The target is a flavin reductase family protein from Hyphomicrobiales. Its binding site is a stretch of β-strand and the loops beside it.

Target sequence: MSSRRPARTDRKVRRGQTGGDANVTGKDEQRAWPAVGEFEFKAAIRQVASAVFVLTARSGEKVSGLTATSLCSVSSEPPLVLVSVNSQATVERLVSESGAFAVNFLSEDQHRIGRLFTGTEFTSRERFAEGVWEKLVTGAPILDAAMATFDCVVESTFVHGSHTIFFGRVVAALSLDQECLIYRDGSFRRLAPVI

Starting design, an 82-residue minibinder: GWTIKAEVKDGKLIMSLESDRDEEDEDDRPRISITMRPVRENGEPIPALVVHMRGKFTEADYKVARKARKAARKAFEKIFAD

Computed backbone of the complex, before any changes:
């Protein structure tokens, strides 16, 4: 059940990978392209505003969730999203075990829930005591009053660096006309219209 | 109360609920739309579910929405069995 390295390959299948590298980016011709430092990367990425969601999963009687902003809409036909989650998080293990997860985008008045699922300060019981949680199709916890929710079945998984990427096929979608919760530069925020 | 409508159209179960509660702004009246389209997996019909909610919901209204989803799921199972 390890997801990692050696999980460098286990898990599951990887799809569509190197198609763009037609040649060995020859070591001689493309020497080292050093990456920015971790601190500089974090400083820059914090300026990007993102919608806040709680990633949730269930395996048997166990439930877990984690506040994140790392969703990408991959395709509409088929309806695919991906999420990136720290490979050491409990929710990652539950997603791997169950093959399913939910993405619960928070409404701006759900900022307490957003804080509860951040870090390691609170137990799962404490976290899920706030809000009303139900099941839809996959069994993953679904938050009432969330601005939007995607209930997903895992189609493929990739482990890269410290994180696991899950590609999910969306099997149920809920939406509520509500203002979404935003995260930028260390704080929760709300959207305002330009005009 | 709620006004509830349900139908099967274009191979989908469609259920609409609208609260009868008077609201000063008509856009604040709670409305729920539930659509379930059958998708076959291993021969069993699995619902592709979409729910859209509009308006200002109280806690009681969310309970109605949860009950409606459960009722729709049961109807889906009866209608699309086999």
């Amino acid at each position: 059940m390890s997801s990692r390295r050696p999980a460098r390959t286990d898990r599951k299948v990887r799809r569509g990978q190197t198609g763009g590298d037609a040649n060995v980016t020859g070591k001689d011709e493309q020497r080292a392209w050093p990456a920015v430092g971790e601190f500089e990367f974090k400083a820059a990425i914090r300026q990007v505003a993102s919608a806040v969601f709680v990633l949730t999963a269930r395996s048997g009687e166990k439930v877990s969730g984690l506040t994140a902003t790392s969703l990408c809409s991959v395709s509409s036909e088929p309806p695919l999203v991906l999420v990136s989650v720290n490979s050491q998080a409990t929710v990652e293990r539950l997603v791997s075990e169950s093959g399913a997860f939910a993405v619960n985008f928070l409404s701006e008045d759900q900022h307490r829930i957003g804080r509860l699922f951040t870090g390691t300060e609170f137990t799962s019981r404490e976290r899920f005591a706030e809000g009303v949680w139900e099941k839809l199709v996959t069994g993953a916890p679904i938050l009432d009053a969330a601005m939007a929710t995607f209930d997903c079945v895992v189609e493929s998984t990739f482990v890269h660096g410290s994180h696991t990427i899950f590609f999910g096929r969306v099997v149920a979608a809920l939406s509520l006309d509500q203002e979404c919760l935003i995260y930028r530069d260390g704080s929760f925020r709300r959207l305002a219209p330009v005009i | 109360g709620w006004t509830i409508k349900a139908e099967v159209k274009d191979g989908k179960l469609i259920m609409s609920l609208e609260s009868d509660r008077d609201e000063e702004d008509e856009d604040d009246r709670p409305r729920i739309s539930i659509t379930m389209r059958p998708v076959r997996e291993n021969g069993e019909p699995i619902p592709a579910l979409v729910v859209h909610m509009r308006g200002k919901f109280t806690e009681a209204d969310y309970k109605v929405a949860r009950k409606a989803r459960k009722a729709a799921r049961k109807a889906f199972e009866k209608i699309f069995a086999d």

Every structure and binding outcome here comes from computation rather than experiment.

Binder strand 4 pairs with target residues V171 to D177 through backbone hydrogen bonds, while binder helix 1 meets the neighboring loops. Each step alters the template, meaning the best design so far.

The first step makes two substitutions on strand 4, V50W and V51W. V50 only grazes target A173, whereas V51 forms backbone hydrogen bonds with target A173 and S175 and rests against L174. With both tryptophans in place, predicted binding falls, and the template stays. The model finds no reliable bound arrangement. The rings may crowd the strand pairing, though neither can be blamed individually.

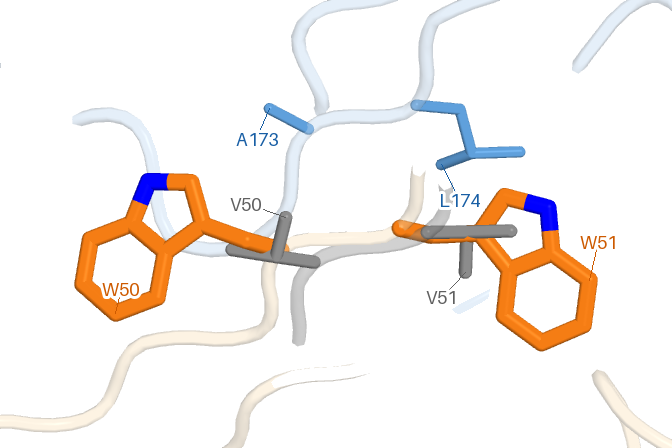
V50W and V51W beside target A173 and L174, with old side chains gray, new ones orange and target residues blue. Each close-up shows one of several predicted models, with close polar atoms joined by dashes; some don't hold up in repeat predictions, and the text doesn't count them.

Next come Y62R and A75L in helix 1. Y62 lies against target A145 and L176, and A75 has no lasting target contact. In silico, the variant's affinity is about on par with the template, which is retained. R62 keeps A145 and trades L176 for a salt bridge to target D144, perhaps an even exchange. L75 remains uninvolved.

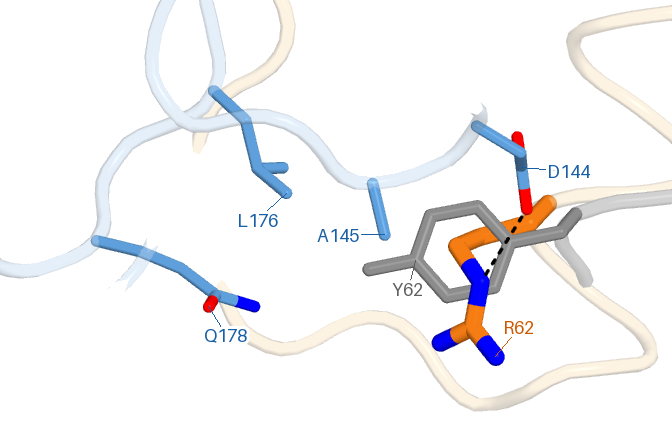
Y62R among target D144, A145, L176 and Q178.

Y62H replaces the same tyrosine, lying on target A145 and L176, with a smaller ring. The substitution appears to improve modelled binding and enters the template. H62 keeps both contacts, so they do not explain the gain, although a compact ring may fit more comfortably.

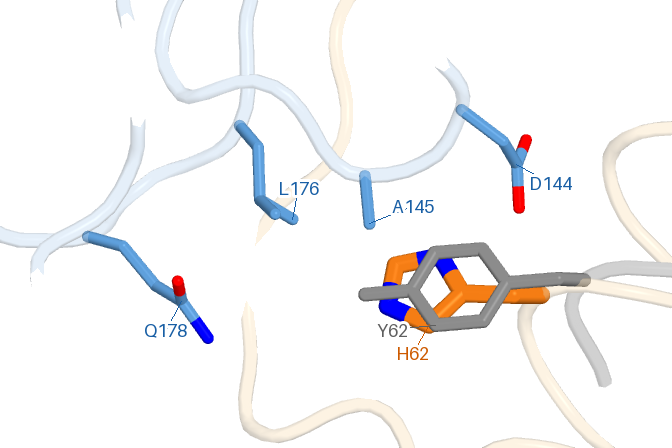
Y62H among target D144, A145, L176 and Q178.

L49P and R69M follow together. On strand 4, L49 touches target L136 and A172 and makes backbone hydrogen bonds to V171 and A173. In the helix, R69 forms salt bridges with target E134 and D144 and touches L174. The prediction is unfavorable, and the pair is dropped. P49, lacking an amide hydrogen, loses the V171 bond and shifts from target L136 to V137. M69 keeps L174 but loses the salt bridges, and binder H62 leaves target L176. Either substitution could be responsible.

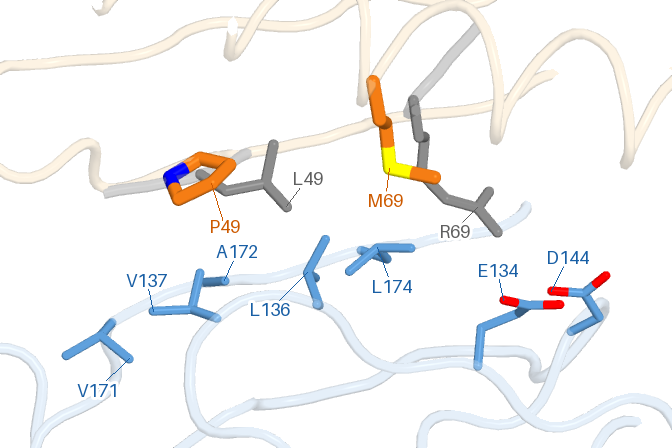
L49P and R69M with target E134, L136, V137, D144, V171, A172 and L174.

G55Y adds a ring to a binder loop, where glycine just brushes target D177. With G55Y in place, computed binding falls sharply, so glycine stays. Y55 also just brushes D177, and binder R69 gains contact with target L136, neither of which explains the loss. The loop may need a backbone conformation that glycine adopts most easily.

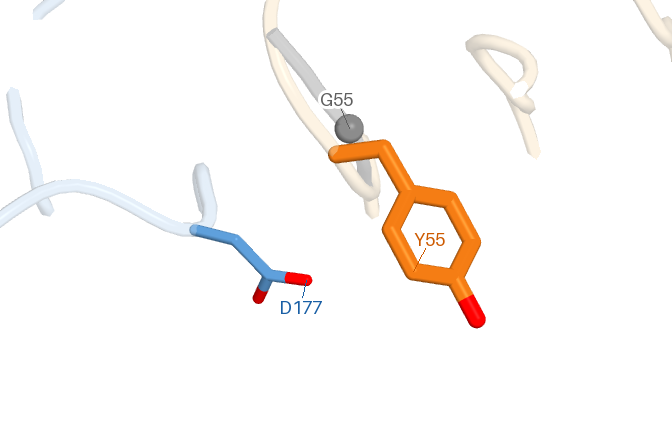
G55Y near target D177.

R73L replaces a helix arginine that hydrogen-bonds to the backbone of target L136. In silico, affinity improves over the template, and the substitution is carried forward. L73 now nestles against L136, as does binder R69, while binder P47 reaches target V137. Leucine probably suits this nonpolar patch better than a charged group, which is costly to shield from water.

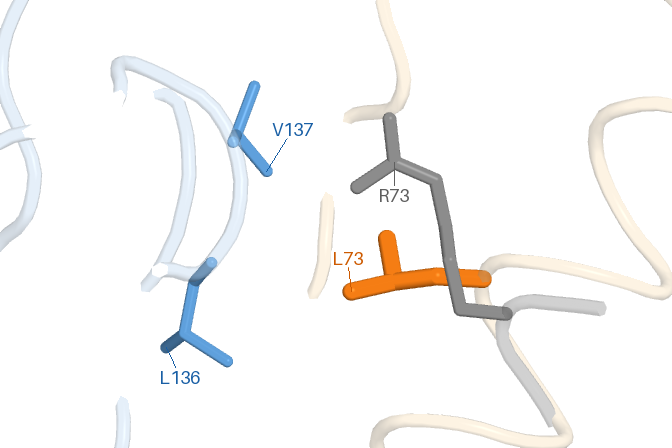
R73L beside target L136 and V137.

G55L and F57H alter the binder loop, where G55 skims target D177 and F57 leans on target L176. Together they appear to impair predicted binding severely and are discarded. Both new residues touch L176, and H57 also meets and hydrogen-bonds to target Q178, but binder P47, R69 and L73 lose their hold on target L136 and V137. The altered loop may tilt the binder off that patch.

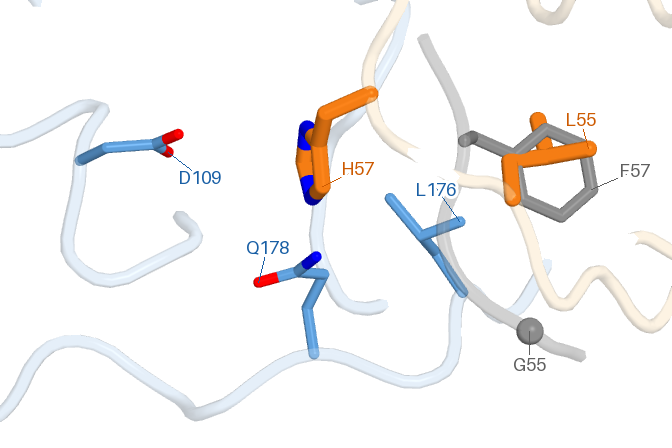
G55L and F57H with target D109, L176 and Q178.

H62E puts an acid where the binder's histidine meets target A145 and L176. The computed effect is strongly unfavorable, and histidine remains. E62 loses both contacts and sits near target D144, suggesting that charge repulsion compounds the lost packing.

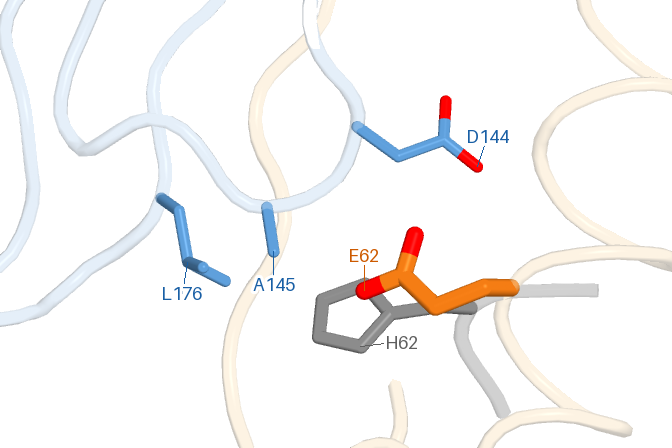
H62E near target D144, A145 and L176.

F57Y and H62R change two binder residues that share target L176, with H62 also touching A145. With both in place, modelled binding falls steeply, and the template is unchanged. Y57 keeps L176, while R62 gives up its packing for a salt bridge to target D144. That bridge may be a poor replacement for the histidine's fit, although the added hydroxyl of Y57 could also contribute.

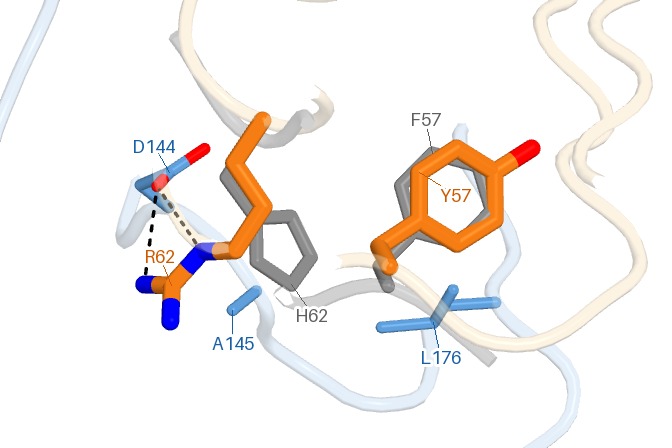
F57Y and H62R with target D144, A145 and L176.

R66K alters a helix residue that contacts target V132, E134 and D144, forming a salt bridge with D144. In silico, affinity declines relative to the template, which keeps arginine. K66 retains only E134, and binder L49 loses target L136. Positive charge alone seems insufficient, and arginine's reach and broad guanidinium group probably matter.

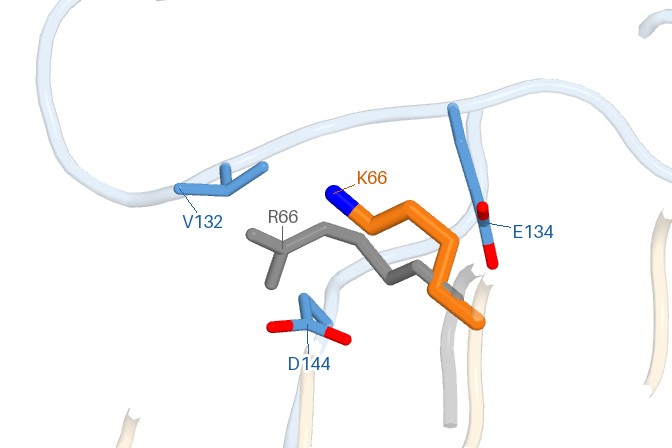
R66K beside target V132, E134 and D144.

M53F changes a strand 4 residue that touches target L176 and makes backbone hydrogen bonds with S175 and D177. It appears to impair computed binding greatly and is not kept. No dependable complex emerges, possibly because a rigid ring cannot fit where flexible methionine does.

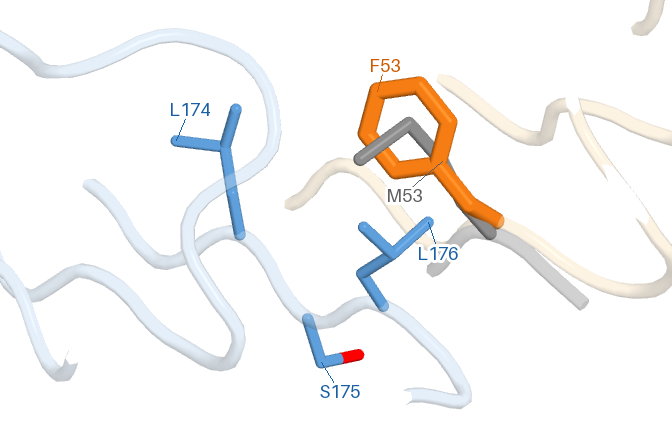
M53F near target L174, S175 and L176.

L49W enlarges the binder leucine that rests on target L136 and A172. The prediction is unfavorable, so leucine stays. W49 preserves those contacts and the backbone bonds and adds target V137, while binder R66 gains a salt bridge to target E134. However, binder P47 loses V137, and R69 and L73 lose L136, as though the ring displaces its neighbors.

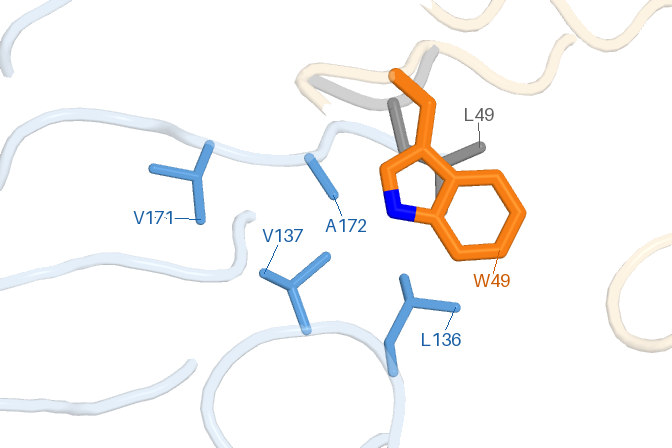
L49W among target L136, V137, V171 and A172.

L49I places an isomer of leucine at the same spot, against target L136 and A172. With L49I in place, predicted binding stays roughly level, and the template stands. I49 keeps leucine's contacts and adds target V137. This may offset losses elsewhere: binder P47 and R69 leave the nonpolar patch, and binder E41 loses a salt bridge to target R169.

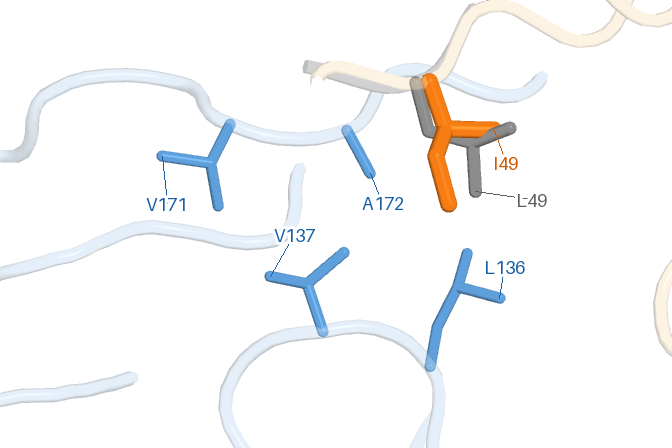
L49I among target L136, V137, V171 and A172.

L49Y offers target L136 and A172 a phenol ring in place of that leucine. In silico, affinity declines relative to the template, and tyrosine is set aside. Y49 also adds target V137, but binder P47, H62 and R69 lose target V137, L176 and L136, respectively. As with tryptophan, aromatic bulk seems to unsettle the surrounding interface.

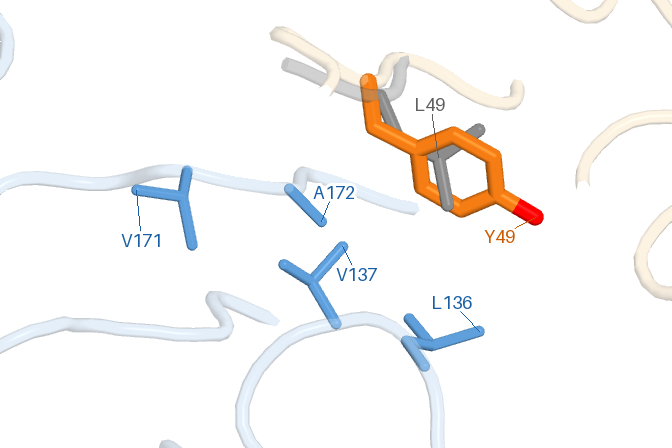
L49Y among target L136, V137, V171 and A172.

H52E and M53Q change adjacent strand 4 residues. H52 hydrogen-bonds to target S175, and M53 lies on target L176 while pairing with S175 and D177. The pair appears to improve modelled binding and joins the template. E52 scarcely reaches S175, and Q53 keeps all of methionine's contacts. The contacts do not explain the gain, and neither substitution can be credited alone.

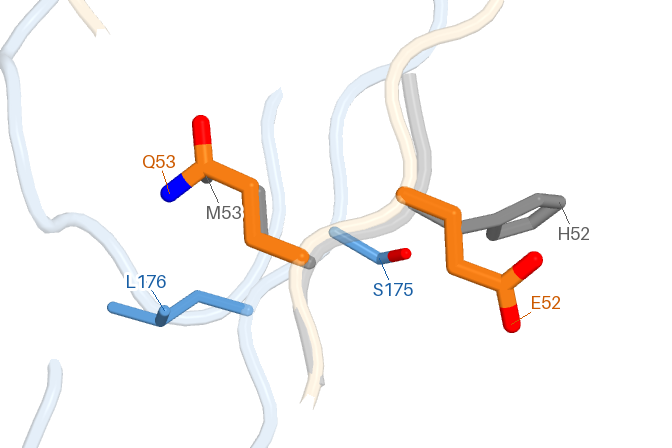
H52E and M53Q beside target S175 and L176.

Q53W replaces the new glutamine, which touches target L176 and pairs with S175 and D177. The computed effect is strongly unfavorable, and glutamine stays. As with phenylalanine, the binder can no longer be placed with confidence, suggesting little room for a ring here.

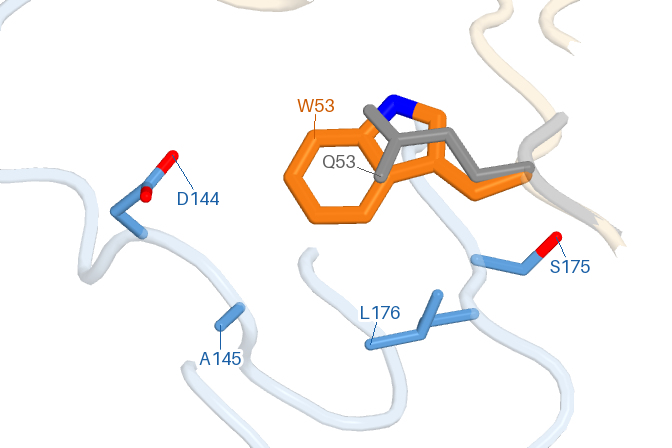
Q53W with target D144, A145, S175 and L176.

The best design carries H52E, M53Q, Y62H and R73L. Its interface is modelled with confidence, and it is predicted to bind far better than the starting design.

Final sequence: GWTIKAEVKDGKLIMSLESDRDEEDEDDRPRISITMRPVRENGEPIPALVVEQRGKFTEADHKVARKARKAALKAFEKIFAD

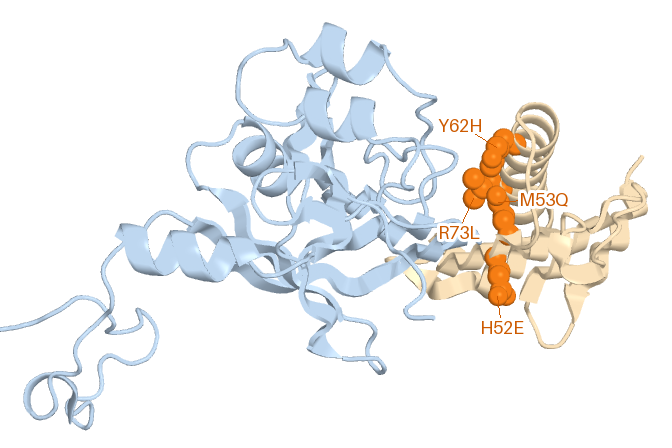
The final complex, with the target pale blue, the binder pale orange and side chains that differ from the start as orange spheres.

For this target, the predictions favor a binder strand whose backbone at positions 49, 51 and 53 pairs with target V171, A173, S175 and D177. Its side chains are best kept moderate in size: leucine or isoleucine at 49, valine at 51, and a flexible, unbranched residue at 53, with glutamine alongside E52 faring best. In the binder loop, they favor keeping G55, and F57 against target L176.

Along the binder helix, the favored chemistry follows the target surface: histidine at 62 against A145 and L176, arginines at 66 and 69 for the acidic E134 and D144, and leucine at 73 for nonpolar L136. The predictions argue against aromatic rings at binder positions 49, 53 and 55, an acid at 62 and lysine at 66. Proline at 49 and tryptophans at 50 and 51 are also suspect, though tested only in combinations. A new local contact seems to be worth little when it costs packing elsewhere in the interface.